The target is a flavin reductase family protein from Actinomycetes. Its site combines helices, strands and loops, with hydrophobic side chains and exposed backbone lying among basic residues.

Target sequence: MTSIMGDADMEAPAAVDPLLLRSAMGRFATGVTVISNASETGDVHAMTANAFMSVSLDPALVLVSLGNRAKMAARLGDSDHYGVSILAHSQESIARRFAGSQHPMPPPLFDWLGRVPVVAGSLVQLGARIVDRHIAGDHTLFIAEVQQLQLRDGEPLLFHTGSFKLVQVGVTNSLWES

Starting minibinder sequence: SLTKEQFLEAVEYLQENYLVEDEDLKLMRKYYKEYKENGDEEAYIKLAYIMAKYDPDGFFFYLFQ

Predicted structure:
Amino acid sequence: MTSIMGDADMEAPAAVDPLLLRSAMGRFATGVTVISNASETGDVHAMTANAFMSVSLDPALVLVSLGNRAKMAARLGDSDHYGVSILAHSQESIARRFAGSQHPMPPPLFDWLGRVPVVAGSLVQLGARIVDRHIAGDHTLFIAEVQQLQLRDGEPLLFHTGSFKLVQVGVTNSLWES
Amino acid sequence: SLTKEQFLEAVEYLQENYLVEDEDLKLMRKYYKEYKENGDEEAYIKLAYIMAKYDPDGFFFYLFQ
């Protein structure tokens, strides 16, 4: 709208309430990841995120969306790699540690995929080279080519409606198995 | 609700892991105080909006339950 806002019938639509948008997005159940990298001195930095997605199979691309105010976003701006750990159902305490909950005394163990740290015991550990950084509003999309990938059997940790949750085992698997 | 200890721990985490604007930090402390000392529900809502700038996915949601 212009500086002559006296014309009341020319109103722009109200911006969507950020808390309502967060609540709406919370209904979209996701897995939980830990995004990690290492400094030049070998210090591991890690942050819990659920804004992770597959992008492409050829080339093999993934994406993580991080708020521009996160120090991890700045670190990935200056780095050429990141690790992704898709957390298992038993790893809720690790998810909470890197999401601003109370810090348990010992940090979790990290495995290393070359120079890329990843959380030990996760369902999926991947190391990826950043190929594009796209600023999208108050976030940056870090598109990366997967270079190392390790999988483990198990059930995922889920995030839904602001809470960590578990998959109900058996029902879906039975349908696919028959 | 959010105890003083929990609030201070959350602020410390934000400063450690996020580029927290000085004004937001000042406002978070102000609104928390108004909420806890006066029961000001509007201050609690304002605090939630500021926290959402740094935790858009709602991982801090446990702190407000």

The binder's first helix and the following loop meet target residues Arg69 to Lys71 and Phe98 to Gln102. Its third helix lies against target Asp17 to Leu19, and the next loop reaches target Thr48 to Asn50. All structures and outcomes here are computed, with none measured by experiment. Each variant is made from, and compared with, the reference: the best design so far, initially the starting one.

Gln15Val + Tyr18Glu alters a binder residue whose backbone hydrogen-bonds to target Lys71 and a ring that rests on target Met47, Arg69 and Ala70. The mutant should bind far less avidly than the reference. No reliable pose emerges, so neither the new contacts nor the responsible substitution can be identified.

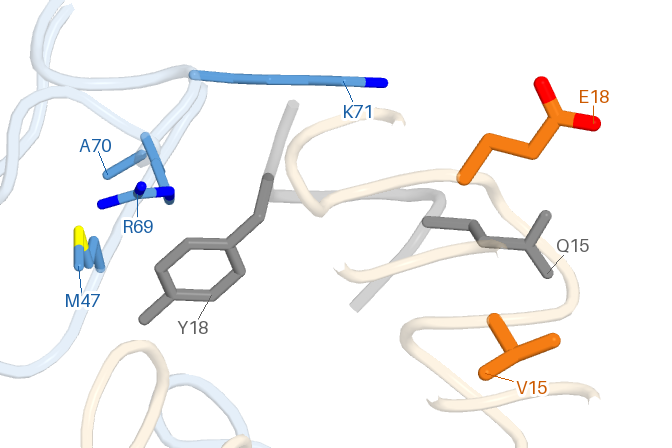
Gln15Val + Tyr18Glu, laid onto the earlier pose near target Met47 and Arg69 to Lys71, with old side chains gray, new ones orange and target residues blue. Each close-up shows one of several predicted models, with close polar atoms joined by dashes; the text follows the consensus of the predictions, so the two can differ.

Gly58Tyr + Phe59Thr changes two binder loop residues. The glycine only grazes the target, while the phenylalanine nestles among target Thr48, Ala49, Asn50, Ala99, Phe159 and Phe164. In the model, this looks like a worse binder than the reference. Tyr58 leans on target Arg22 and Thr59 hydrogen-bonds to target Asn50, probably poor compensation for removing a ring from a largely hydrophobic pocket.

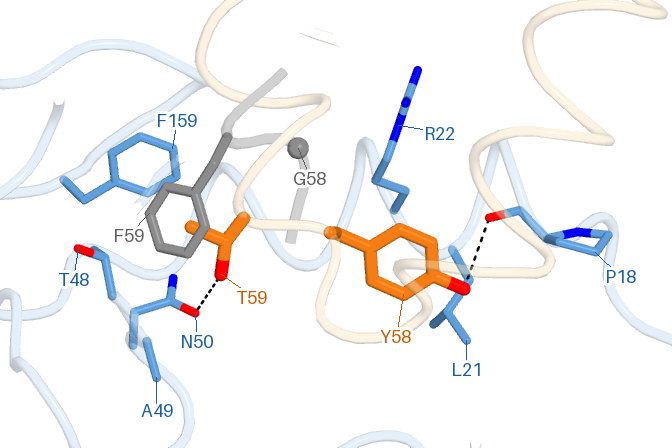
Gly58Tyr + Phe59Thr beside target Arg22, Thr48, Ala49, Asn50 and Phe159.

Tyr18Gln replaces the binder ring lying on target Met47, Arg69 and Ala70. Predicted binding is about equivalent to that of the reference, which stays in place. Gln18 touches target Ala70 and hydrogen-bonds to its backbone, while binder Lys53 settles against target Arg69. These contacts may offset the lost packing, and the ring appears dispensable.

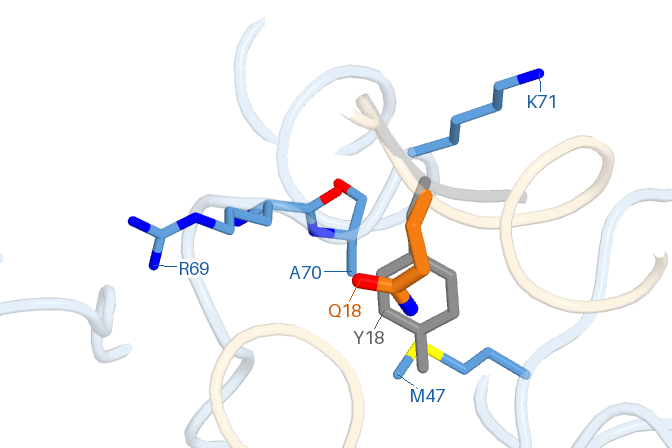
Tyr18Gln beside target Met47, Arg69, Ala70 and Lys71.

Ala52Val + Asp57Gln changes a third-helix alanine that just brushes target Leu19 and Arg22, and a loop aspartate lying against target Asn50. Recognition of the target is predicted to improve, and this variant becomes the reference. Val52 fits against target Pro18, Leu19 and Arg22, and Gln57 keeps the Asn50 contact, although binder Pro56 leaves target His139. The larger nonpolar side chain plausibly fills a gap, but removing the aspartate's charge could also contribute.

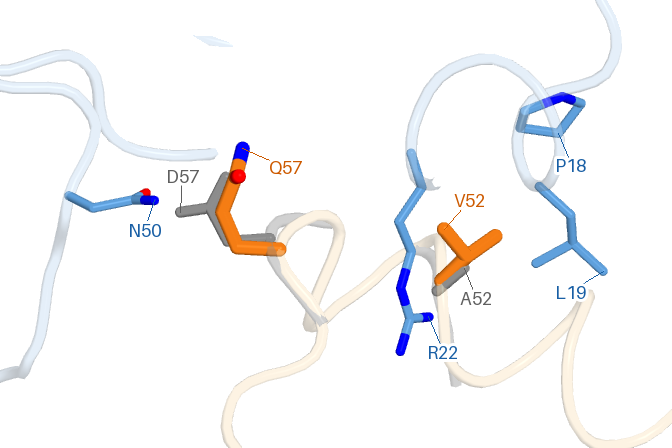
Ala52Val + Asp57Gln beside target Pro18, Leu19, Arg22 and Asn50.

Tyr13Ile + Glu21Arg replaces a first-helix tyrosine that covers target Phe98 to Gly100 and hydrogen-bonds to the Phe98 backbone, along with a glutamate salt-bridged to target Arg69. The mutant should bind less avidly than the reference. Ile13 reaches only target Gly100, and Arg21 lies against the like-charged Arg69. Either the lost hydrogen bond and packing or the charge reversal could account for the decline.

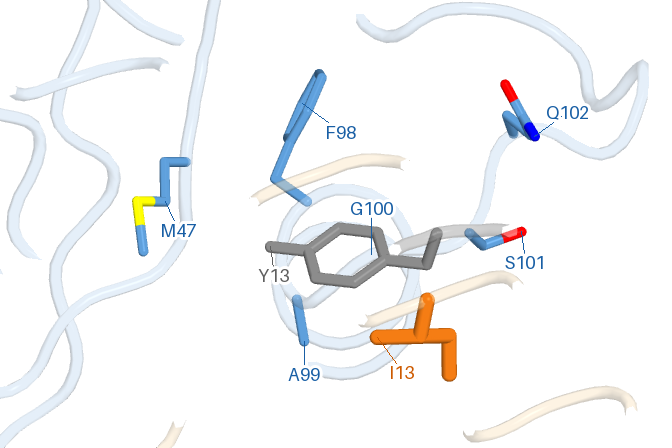
Tyr13Ile beside target Phe98, Ala99 and Gly100.

Ala48Gly + Phe61Arg alters a third-helix alanine resting on target Leu19 and a fourth-helix ring that skims target Arg22. The variant looks like a poorer binder in the prediction. Gly48 nearly loses touch with target Leu19, while Arg61 meets target Gly162 and Ser163 but sits close to target Arg96. Charge repulsion is a likely cost, and glycine may also loosen its helix.

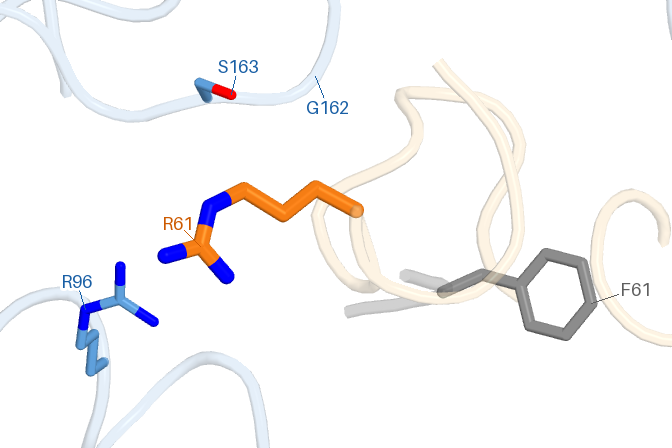
Phe61Arg near target Arg96, Gly162 and Ser163, with the old binder laid onto the new pose.

Leu19Phe acts on a binder loop residue that pairs backbone to backbone with target Arg69 and lies on target Lys71. Computed binding is stronger, making this the new reference. Phe19 preserves both interactions and extends to target Ala70 and Ala74. Elsewhere, binder Tyr13 reaches target Gln102 and binder Tyr62 hydrogen-bonds to target Arg22. The broad ring probably covers the alanines and the lysine's hydrocarbon stem better than leucine can.

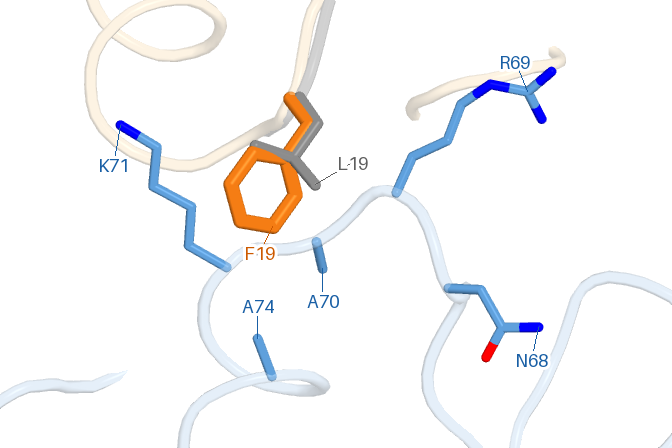
Leu19Phe beside target Arg69, Ala70, Lys71 and Ala74.

Tyr62Leu removes the fourth-helix tyrosine that touches and hydrogen-bonds to target Arg22. Predicted recognition is intact, and the reference is retained. Leu62 turns instead to target Phe159 and Gly162 to Phe164, while binder Leu63 loses target Phe164. The tyrosine's hydrogen bond seems to add little.

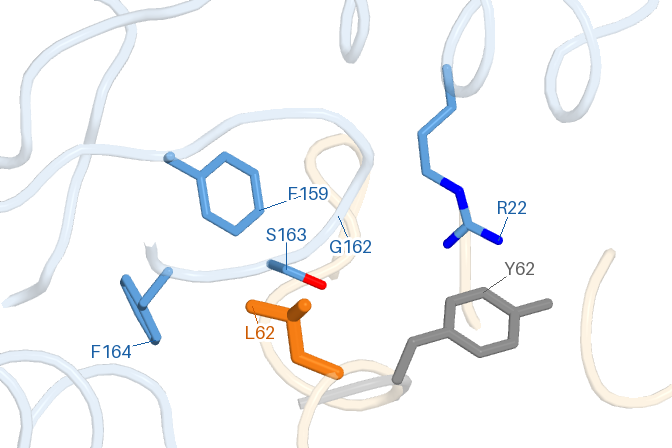
Tyr62Leu among target Arg22, Phe159, Gly162, Ser163 and Phe164.

Asn17Arg changes a residue at the end of the binder's first helix whose backbone pairs with that of target Lys71. This mutant should bind less avidly than the reference. Arg17 keeps the pairing, touches target Phe98 and hydrogen-bonds to the backbones of target Arg97 and Phe98. However, binder Tyr13 loses its hold on Phe98, and binder Tyr62 its bond to target Arg22. The long side chain may displace a better partner for Phe98 while adding positive charge to a basic region.

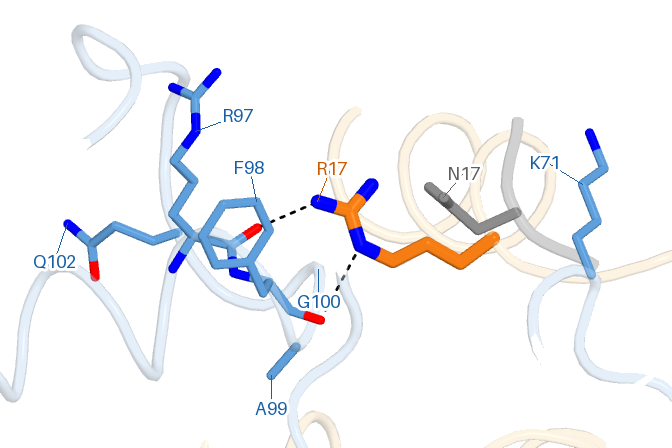
Asn17Arg beside target Lys71, Arg97 and Phe98.

Tyr18Phe + Tyr62Leu replaces one binder tyrosine lying on target Arg69 and Ala70 and another bonded to target Arg22. As modelled, the variant looks neither better nor worse, and it is not carried forward. Phe18 contacts target Met47, Arg69 and Ala70, and Leu62 touches target Gly162. Neither hydroxyl appears necessary, consistent with the earlier single substitutions.

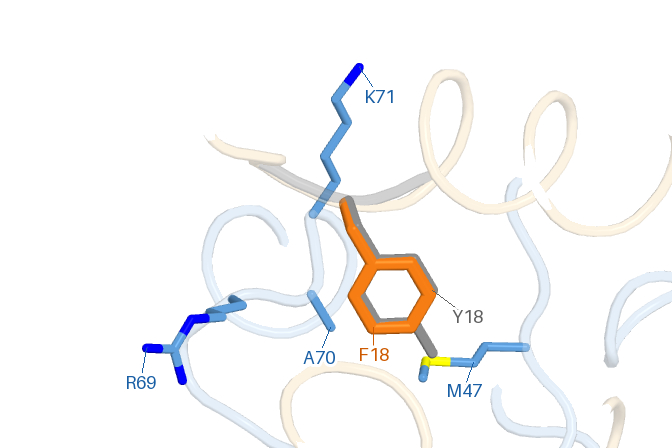
Tyr18Phe beside target Met47, Arg69 and Ala70.

Phe19Ser + Asp55Thr exchanges the binder ring covering target Ala70, Lys71 and Ala74, and a loop aspartate whose backbone hydrogen-bonds to target Arg22. Predicted binding is far weaker than the reference's. Ser19 retains only the backbone pairing with target Arg69, Thr55 scarcely reaches Arg22, and binder Tyr13 loses target Phe98 and Gln102. Stripping away the ring is a likely cause, though losing an acid near Arg22 may matter too.

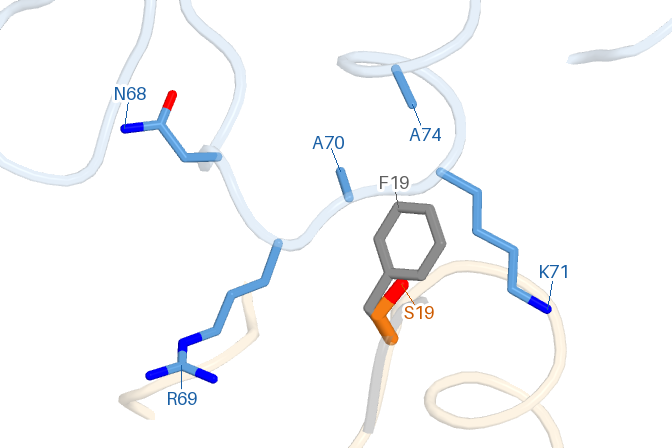
Phe19Ser beside target Arg69, Ala70, Lys71 and Ala74.

Tyr62Leu + Leu63Ile alters the binder tyrosine at target Arg22 and its neighbor, which touches target Phe159 and Phe164 and hydrogen-bonds through its backbone to target Arg96. Computed recognition is essentially unchanged, so the reference stands. Neither new residue holds a persistent target contact, suggesting that this end of the binder contributes little.

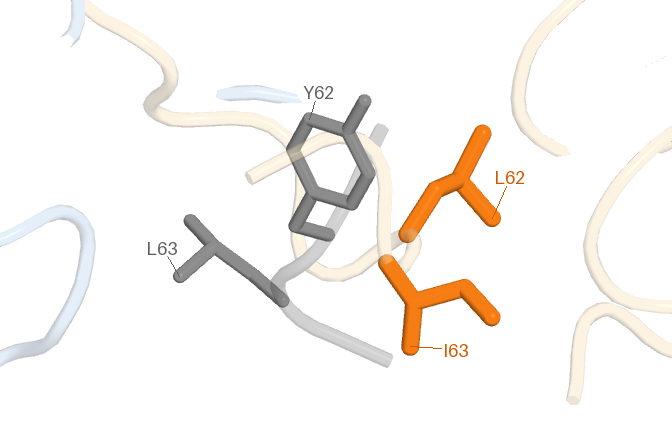
Tyr62Leu + Leu63Ile, with the old binder laid onto the new pose and no target residue close enough to draw.

Phe60Tyr adds a hydroxyl to a fourth-helix ring that rests on target Ala99. The mutant should bind less avidly than the reference. Tyr60 touches target Ala99 and Gly100 without hydrogen-bonding to the target. Binder Glu9 takes over from Tyr13 at target Gln102, and binder Tyr62 leaves target Arg22. An unsatisfied hydroxyl may be the cost, but the contacts offer no clear explanation.

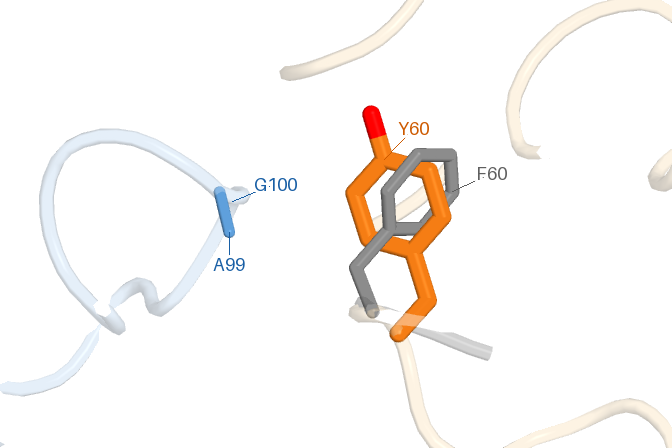
Phe60Tyr beside target Ala99 and Gly100.

Asn17Gln + Phe19Asp changes the binder residues that pair with the backbones of target Lys71 and Arg69, the second also covering target Ala70, Lys71 and Ala74. The model makes this look like a far worse binder. Both pairings survive, and Gln17 adds contact with target Met47 and hydrogen bonds to the backbones of target Ala46 and Phe98. Yet Asp19 rests only on Lys71, and binder Tyr13 loses target Phe98 and Gln102. Position 19 probably needs nonpolar surface despite its basic neighbors, although Gln17, like Arg17, may also compete with Tyr13.

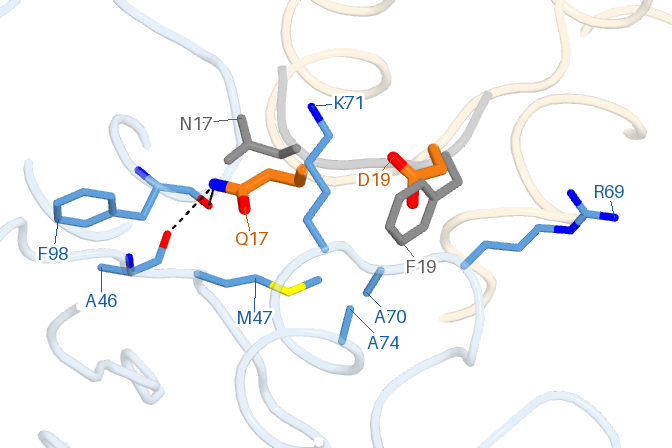
Asn17Gln + Phe19Asp near target Ala46, Met47, Arg69, Lys71 and Phe98.

Phe19Leu + Leu63Phe replaces the binder ring over target Ala70, Lys71 and Ala74, and the leucine contacting target Arg96, Phe159 and Phe164. Against the reference, predicted binding is weaker. Binder Leu19 keeps its backbone pairing and the Lys71 contact but misses both alanines, while Phe63 only grazes target Arg22. Reversing the earlier gain at position 19 may be enough to explain the result.

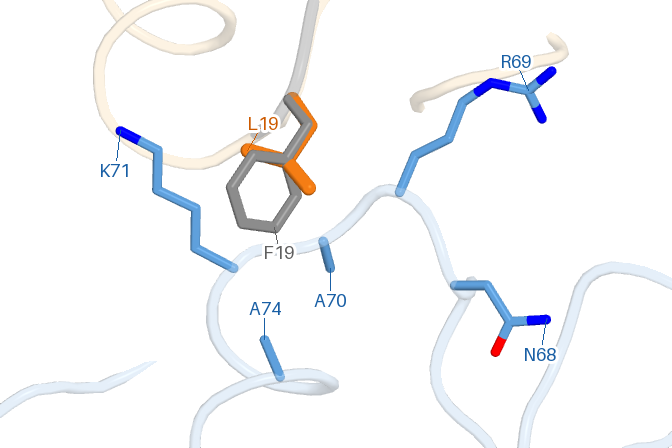
Phe19Leu beside target Ala70, Lys71 and Ala74.

Glu9Tyr + Tyr54Gln alters a first-helix glutamate at the fringe of target Gly100, Gln102 and His103, and a third-helix ring lying on target Arg69. Recognition is predicted to be far poorer. The binder shifts its pose: Tyr9 meets target Ser101 and Gln102, Gln54 hydrogen-bonds to Arg69, and binder Tyr13 loses target Phe98 and Gln102. Either added bulk at position 9 or the missing ring at 54 could unseat it.

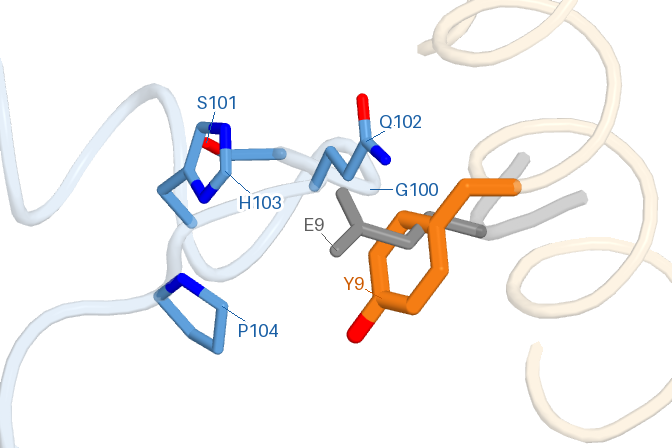
Glu9Tyr beside target Gly100, Ser101, Gln102 and His103.

Pro56Ser + Phe61Glu changes a binder loop proline that touches target His139 in the current reference, and a ring with no persistent target contact. The mutant should bind more avidly, and it becomes the reference. Ser56 hydrogen-bonds to His139 and Glu61 lies against target Arg22. Binder Asp55 also forms a salt bridge with Arg22, while binder Tyr62 gives up its bond there. The new hydrogen bond and the extra negative charge near the arginine are both plausible contributors, and their effects cannot be separated.

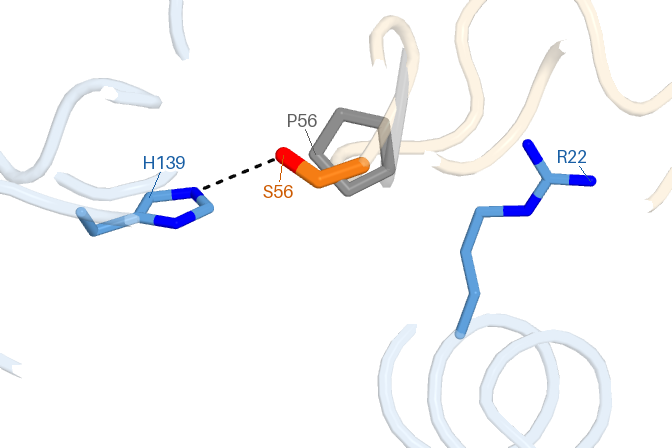
Pro56Ser with target His139 and Arg22.

The best design overall carries Leu19Phe + Ala52Val + Pro56Ser + Asp57Gln + Phe61Glu. It is predicted to bind far better than the starting design, with a confidently modelled interface.

Final sequence: SLTKEQFLEAVEYLQENYFVEDEDLKLMRKYYKEYKENGDEEAYIKLAYIMVKYDSQGFFEYLFQ

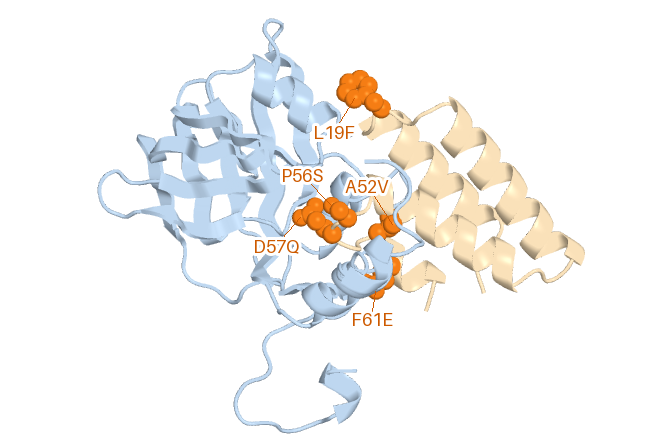
The final complex, with the target pale blue, the binder pale orange and side chains that differ from the start as orange spheres.

The predictions favor a binder that pairs its backbone with target Arg69 and Lys71 and places phenylalanine at position 19, over target Ala70 and Ala74. This is the clearest gain from a single substitution. Evidence from paired substitutions also supports keeping binder Phe59 in the pocket lined by target Ala49, Phe159 and Phe164, Tyr13 at target Phe98, and Tyr54 on target Arg69. Small nonpolar side chains, binder Ala48 and Val52, appear to suit the patch around target Leu19.

Around these contacts, the predictions lean toward acidic binder residues facing the target's arginines, with Glu21 at Arg69 and Asp55 and Glu61 at Arg22. They also favor polar Ser56 and Gln57 at target His139 and Asn50, though none of these was tested alone. Binder positions 18, 62 and 63 tolerate some change. The choices to avoid are arginine at 17, tyrosine at 60 and, on less direct evidence, small polar residues at 19 or 59 and positive charges at 21 or 61. New hydrogen bonds are a poor bargain when they come at the expense of a well-seated aromatic ring at the heart of the interface.